# Designing a nanobody against cadherin-23

The target was a cadherin domain of human cadherin-23, a component of the tip links of inner-ear hair cells. The site covered several strands and their neighboring loops.

Target sequence: SPQYQLLTVPEHSPRGTLVGNVTGAVDADEGPNAIVYYFIAAGNEEKNFHLQPDGCLLVLRDLDREREAIFSFIVKASSNRSWTPPRGPSPTLDLVADLTLQEVRVVLEDINDQPPRF

Starting nanobody: QVQLQESGGGLVQPGGSLRLSCAASGFTISDHIMYWVRQAPEKGLEWVSTIFSDGSLTYYKESVKGRFTVSRDNAKNTLYLQMNSLKPEDAAQYYCATESTNSSGYLVPYRGQGTQVTVSS

Computed backbone of the complex, before any changes:
Amino acid sequence: SPQYQLLTVPEHSPRGTLVGNVTGAVDADEGPNAIVYYFIAAGNEEKNFHLQPDGCLLVLRDLDREREAIFSFIVKASSNRSWTPPRGPSPTLDLVADLTLQEVRVVLEDINDQPPRF
Amino acid sequence: QVQLQESGGGLVQPGGSLRLSCAASGFTISDHIMYWVRQAPEKGLEWVSTIFSDGSLTYYKESVKGRFTVSRDNAKNTLYLQMNSLKPEDAAQYYCATESTNSSGYLVPYRGQGTQVTVSS
Repeated sequence: SPQYQLLTVPEHSPRGTLVGNVTGAVDADEGPNAIVYYFIAAGNEEKNFHLQPDGCLLVLRDLDREREAIFSFIVKASSNRSWTPPRGPSPTLDLVADLTLQEVRVVLEDINDQPPRF
Repeated sequence: QVQLQESGGGLVQPGGSLRLSCAASGFTISDHIMYWVRQAPEKGLEWVSTIFSDGSLTYYKESVKGRFTVSRDNAKNTLYLQMNSLKPEDAAQYYCATESTNSSGYLVPYRGQGTQVTVSS
């Protein structure tokens, strides 16, 4: 699978619109029945999205493709007993070695976007 | 300084109702998305409900949809969970929660100590 999860959502979607579910991050230190909490570890400083604890990603602001068409951020899975983000002022984000991390990219769809005709 | 204190738990028969409260101090919930989460014995923490800062949008785990209602009173700095038609599988320690940014700029989940809900005949 790719190193990132790609999601799309129309530009100008209302606040609360579901973008998708984070599916790639796991908490390798928990058993198969563990319930994990998801949070955005980096890349959402302008608070464009909200990530629910169950992994549902929601639009939080009006997003305009002319201002920014692609958003990229890192999601971390954490067990119910470790709601603490990685420590340190600038955590090392090793997406290959750390299975609890997942890069997510959200591409805004143009509401009038049509494929070119030949 | 930041505190969340849950109350209103107790013992109820199947089909009964309880209303949980969560009093916040040290911050104003009006600026925060608030959650209810729960933990049954020997199980992980389970998300139950979300309410946006102005109360305009609410979300529920599918198994409680239609039975539970989350609400907030920003003037009283208090979050509520009305639980109707309770089932044995709803028995758990219930926590209210929010997220805060720590001094390093990371979001940190924050929750209270919880209140116990027990459902038995």

All structures and outcomes here were predicted by computation, and none was tested experimentally. Numbering is sequential along each chain, without an antibody scheme. Residues belong to the nanobody unless marked as the target's.

## CDR2 and CDR3 across the site

Round 1 tried T50->Y and T101->Q. T50 hydrogen-bonded to target Q52, while T101 grazed target K47. The calculation disfavored the pair relative to the start and could not place it reliably. Tyrosine may have been too large for the spot beside target Q52.

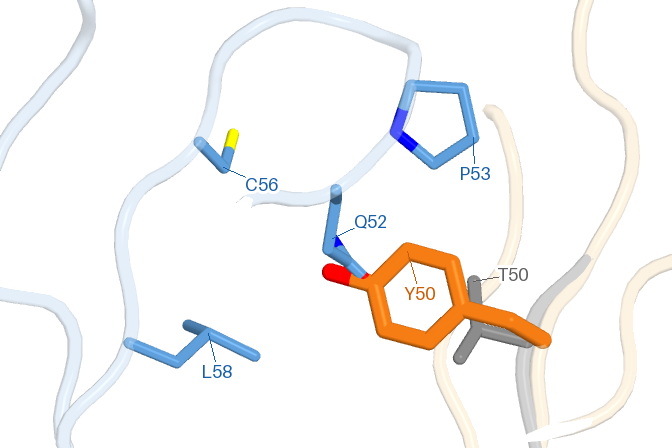
T50->Y overlaid on the earlier pose near target Q52 and L58, with the old side chain gray, the new one orange and target residues blue. Throughout, dashed lines are the polar contacts of just the one model drawn; the text goes by what most predictions agree on, which may be fewer bonds.

Round 2 combined D54->Q, L57->D, S104->Y and Y106->L. D54 formed a salt bridge with target R15, Y106 rested on target P91, and the other two made only glancing contacts. This variant was disfavored, with no dependable pose. Losing the charge pair was one plausible cause among four replacements.

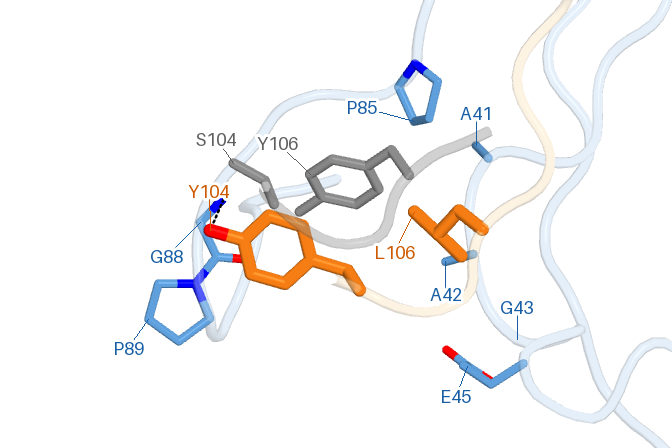
Y106->L and S104->Y near target A42, P85 and G88.

Round 3 introduced N102->D and L107->N. N102 had no steady partner, and L107 brushed target F39, I40, K47 and P85. The calculation favored the start over this variant. Its placement was uncertain, and such faint original contacts did not explain the result.

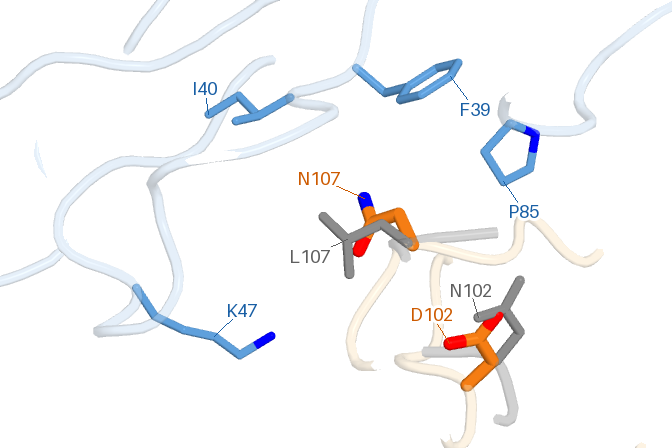
L107->N and N102->D overlaid near target F39, I40 and K47.

In round 4 came F52->R and E99->Y. F52 lay against target R15, G16 and L58, while E99 skimmed target F39 and H50. The pair was disfavored and gave no trustworthy complex. Arginine may have sacrificed aromatic packing while bringing a like charge near target R15.

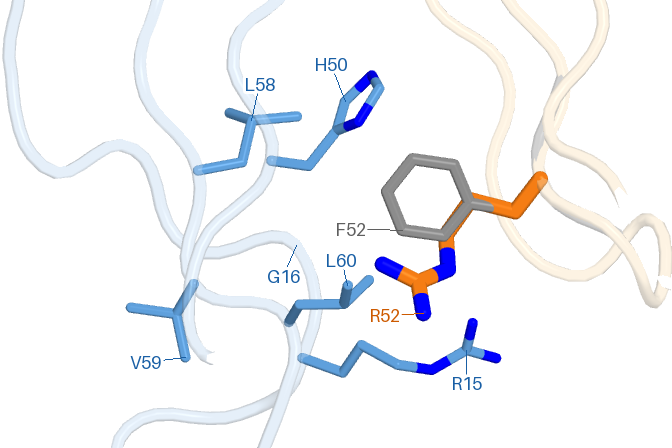
F52->R overlaid near target R15, G16 and L58.

Round 5 paired L57->G with P109->A. L57 lightly touched target R15 and G16, and P109 sat against target W83 and P85. The calculation disfavored the variant, leaving its orientation unresolved. Both replacements removed nonpolar surface and freed the backbone, which might have loosened the loops.

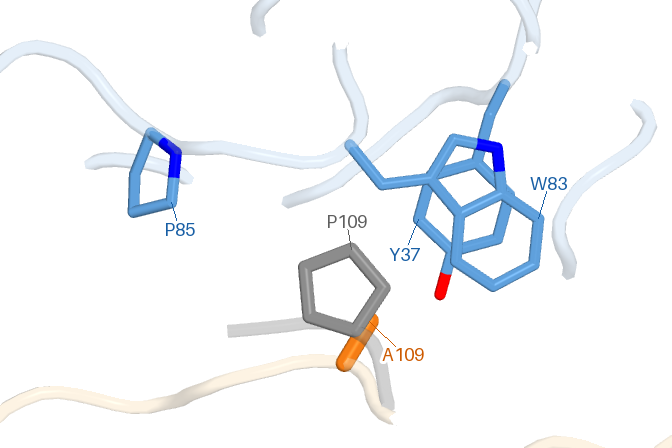
P109->A overlaid near target Y37, W83 and P85.

## Around target H50 and R15

Round 6 tested Y35->E and L57->E. Y35 hydrogen-bonded to target H50 and pressed against target H50 and P53, while L57 just reached target R15 and G16. The variant was disfavored, so the start remained the running best. No reliable pose emerged, but losing the ring at 35 was a likely cost.

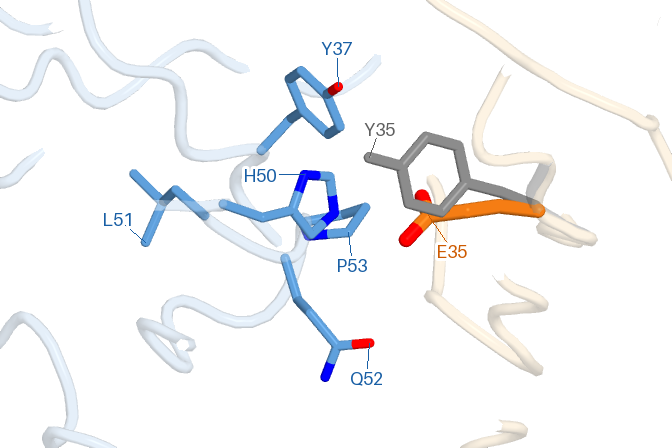
Y35->E overlaid near target H50, Q52 and P53.

Round 7 made S53->D and N102->D, at positions lacking steady target contacts. The calculation favored this pair, which became the running best. D53 formed a salt bridge with target R15, D102 grazed target R87, and F52 gained contact with target H50. The added charge pair seemed the likelier contributor, although neither replacement was tested alone.

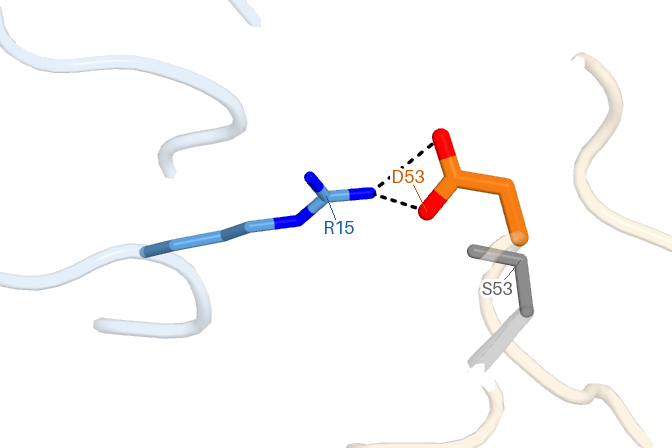
S53->D beside target R15.

## The target's proline-rich loop and central strands

Round 8 applied Y106->N and P109->A to that design. Y106 now lay against target A41 and P85, and P109 against target P85. The calculation was about indifferent, so neither replacement was kept. N106 only skimmed target G88 and P89, while A109 still met target P85. In this pose, the two rings were apparently dispensable.

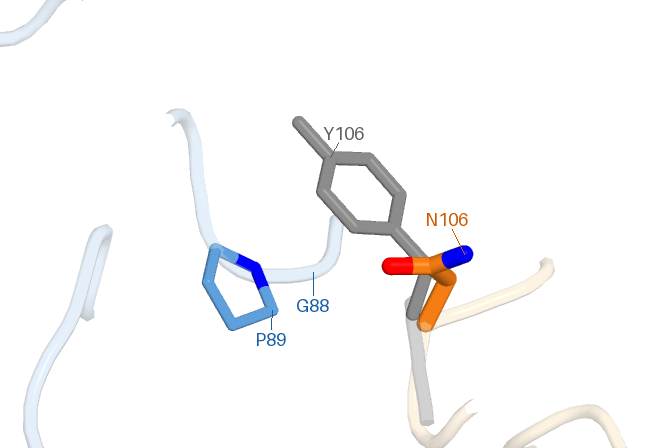
Y106->N near target G88 and P89, with the old binder overlaid on the new pose.

Round 9 brought I33->L and D53->W. I33 leaned on target H50, and D53 paired with target R15. The variant was strongly disfavored and could not be positioned with confidence. Trading a salt bridge for a bulky neutral ring probably hurt, though the altered branching at 33 could also have mattered.

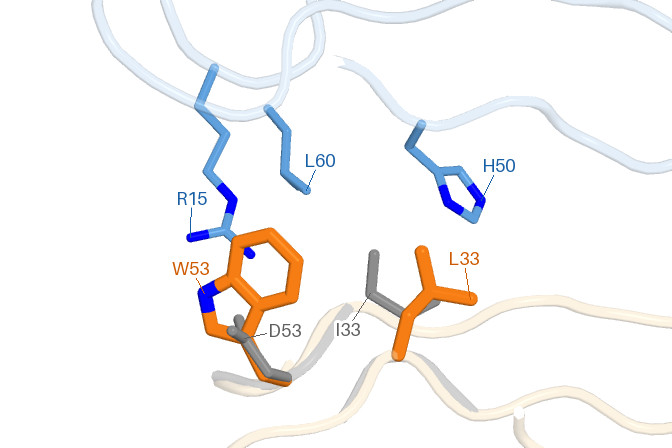
D53->W and I33->L overlaid near target R15, H50 and L60.

Round 10 combined T50->L, Y59->I, S104->T and L107->D. T50 hydrogen-bonded to target Q52, and Y59 covered target Q52 and L58. S104 had no steady partner, and L107 brushed target I40. The calculation heavily disfavored the set and found no convincing pose. Leucine could not supply threonine's hydrogen bond, making disruption around target Q52 one reasonable explanation.

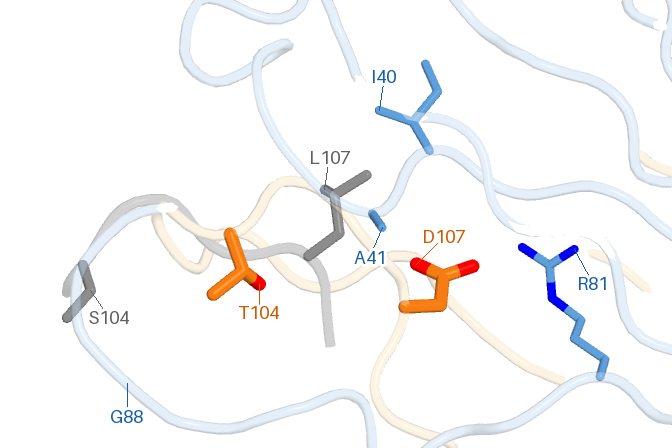
L107->D and S104->T overlaid near target I40, A41 and G88.

Round 11 tried D53->E and P109->Y, whose original residues met target R15 and P85, respectively. This pair was disfavored. E53 preserved the salt bridge, whereas Y109 made only marginal contact with target F39 and P85. Poorer packing at 109 was a possible cause, as was glutamate's extra flexibility.

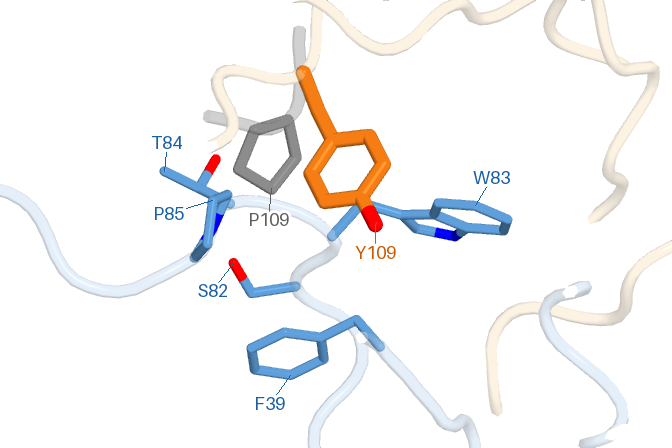
P109->Y near target F39, W83 and P85.

## CDR3 along target Y37 to K47

Round 12 introduced T101->D and S104->H. T101 just reached target K47, and S104 lacked a steady contact. Favored by the calculation, this became the running best. D101 formed a salt bridge with target K47, and H104 brushed target R87. The pose also shifted: V37 met target Y37, while E99 hydrogen-bonded to that tyrosine and lay against target F39. Either the charge pair or the new seating could have helped.

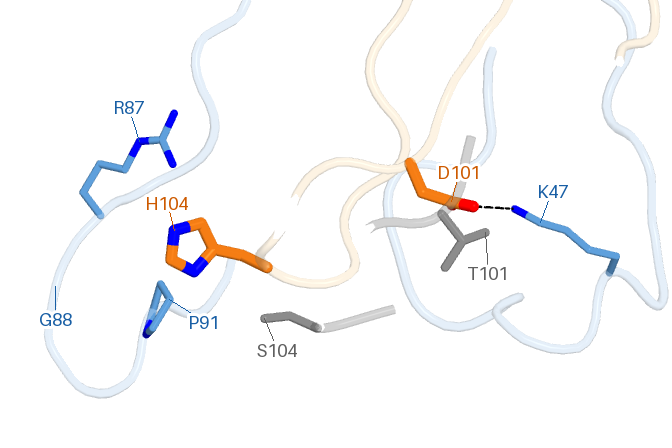
T101->D and S104->H near target K47, R87 and P91.

Round 13 tested T98->V and L107->F. T98 grazed target Y37, while L107 now nestled against target I40 and A41, sharing a backbone hydrogen bond with the latter. The calculation disfavored the pair. V98 had no steady contact, F107 only skimmed target F39, and a pose shift erased the recent V37 and E99 contacts. Phenylalanine may have been too bulky to let the backbones pair.

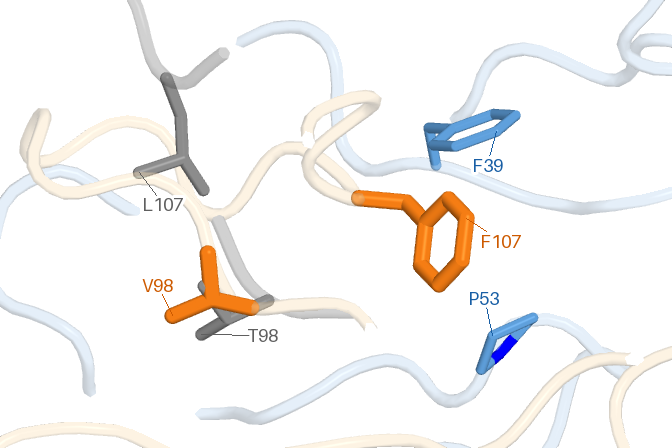
L107->F and T98->V near target F39 and P53, with the old binder overlaid on the new pose.

In round 14, E99->W and P109->V replaced residues that both contacted target Y37 and F39. The result was disfavored. W99 settled on target F39 and P53, and V109 on target W83. The binder shifted, gaining contacts through L45 and L107 but losing packing on target H50, Y37 and A42. Those losses, along with E99's hydrogen bond, apparently outweighed the new nonpolar contacts.

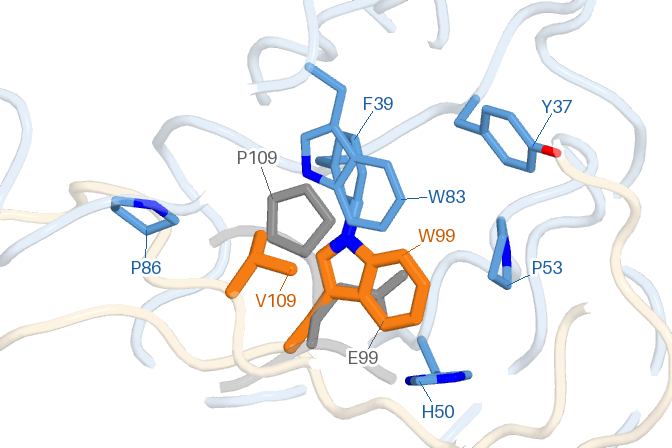
E99->W and P109->V near target Y37, F39, P53 and W83.

Round 15 paired T50->Y with Y106->W. T50 still bonded to target Q52. Y106 lay against target A42, P85 and L93 and hydrogen-bonded to the backbone of target P91. The calculation strongly disfavored this variant and gave no credible placement. Both larger side chains may have crowded the interface and broken hydrogen bonds.

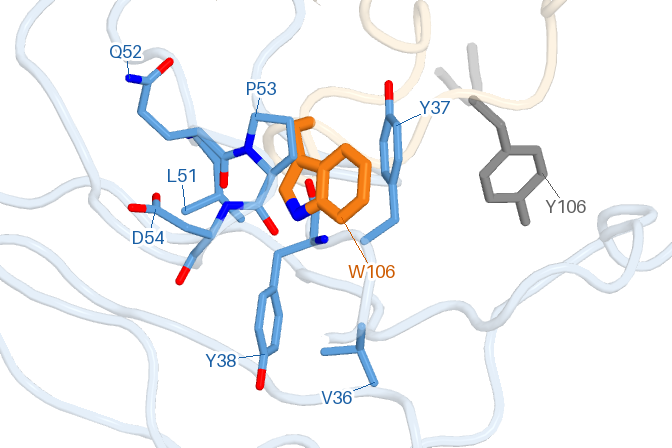
Y106->W overlaid on the earlier pose, with target Y37, Q52 and P53 drawn.

Round 16 combined Y35->F, S100->L, D101->T and L107->N. Y35 hydrogen-bonded to target H50, S100 had no steady partner, D101 paired with target K47, and L107 lay along target I40 and A41. The set was favored and carried forward.

N107 kept the backbone pairing with target A41 and added a hydrogen bond to the backbone of target I40. F35 retained the ring contacts with target H50 and P53, and L100 found no steady partner. The hydrogen bond at 35, the salt bridge at 101 and E99's contact with target F39 were lost. N107's new bond may have compensated, but the same replacement belonged to a disfavored pair in round 3, so any benefit probably depended on its surroundings.

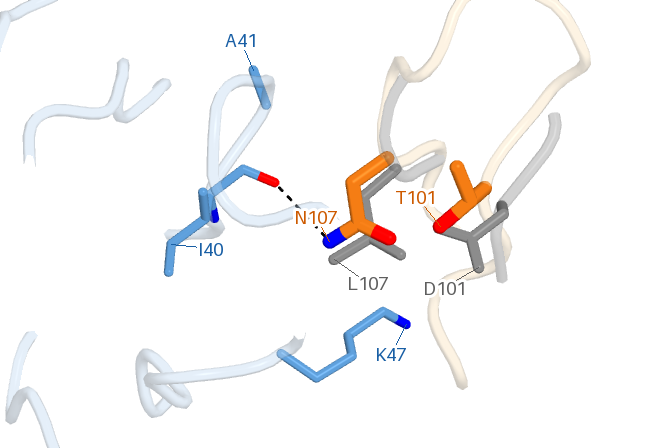
L107->N and D101->T near target I40, A41 and K47.

## The whole interface

The round 16 design was the overall best, strongly favored over the start, with moderate confidence in its predicted interface. It carried Y35->F, S53->D, S100->L, N102->D, S104->H and L107->N.

Final sequence: QVQLQESGGGLVQPGGSLRLSCAASGFTISDHIMFWVRQAPEKGLEWVSTIFDDGSLTYYKESVKGRFTVSRDNAKNTLYLQMNSLKPEDAAQYYCATELTDSHGYNVPYRGQGTQVTVSS

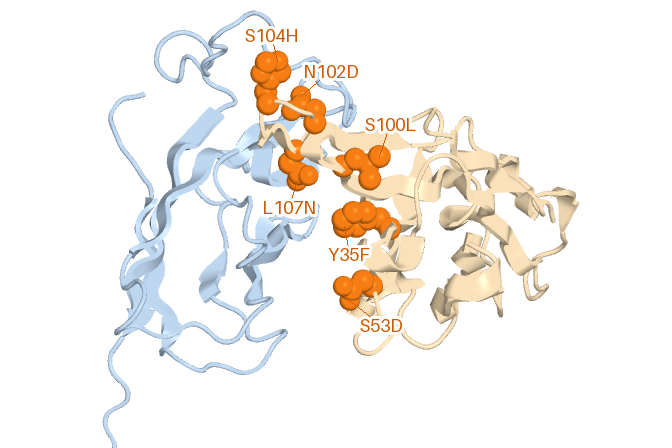
The final complex, with the target pale blue, the binder pale orange and side chains differing from the start as orange spheres.

The predictions favored a CDR2 with aspartates at 53 and 54 facing target R15, a small hydrogen-bonding threonine at 50 facing target Q52, and aromatics at 52 and 59 over target L58. Nearby, they favored a ring at 35 against target H50 and P53, with its hydroxyl apparently optional.

In CDR3, the favored arrangement had N107 bonding to the backbone of target I40 and A41, Y106 and P109 against the target's proline-rich loop, and E99 paired with target R81. Because replacements always came in groups, these preferences remained inferences. The predictions argued against bulk at 50, large rings at 53, 99, 107 or 109, a positive charge at 52 and an acid at 35.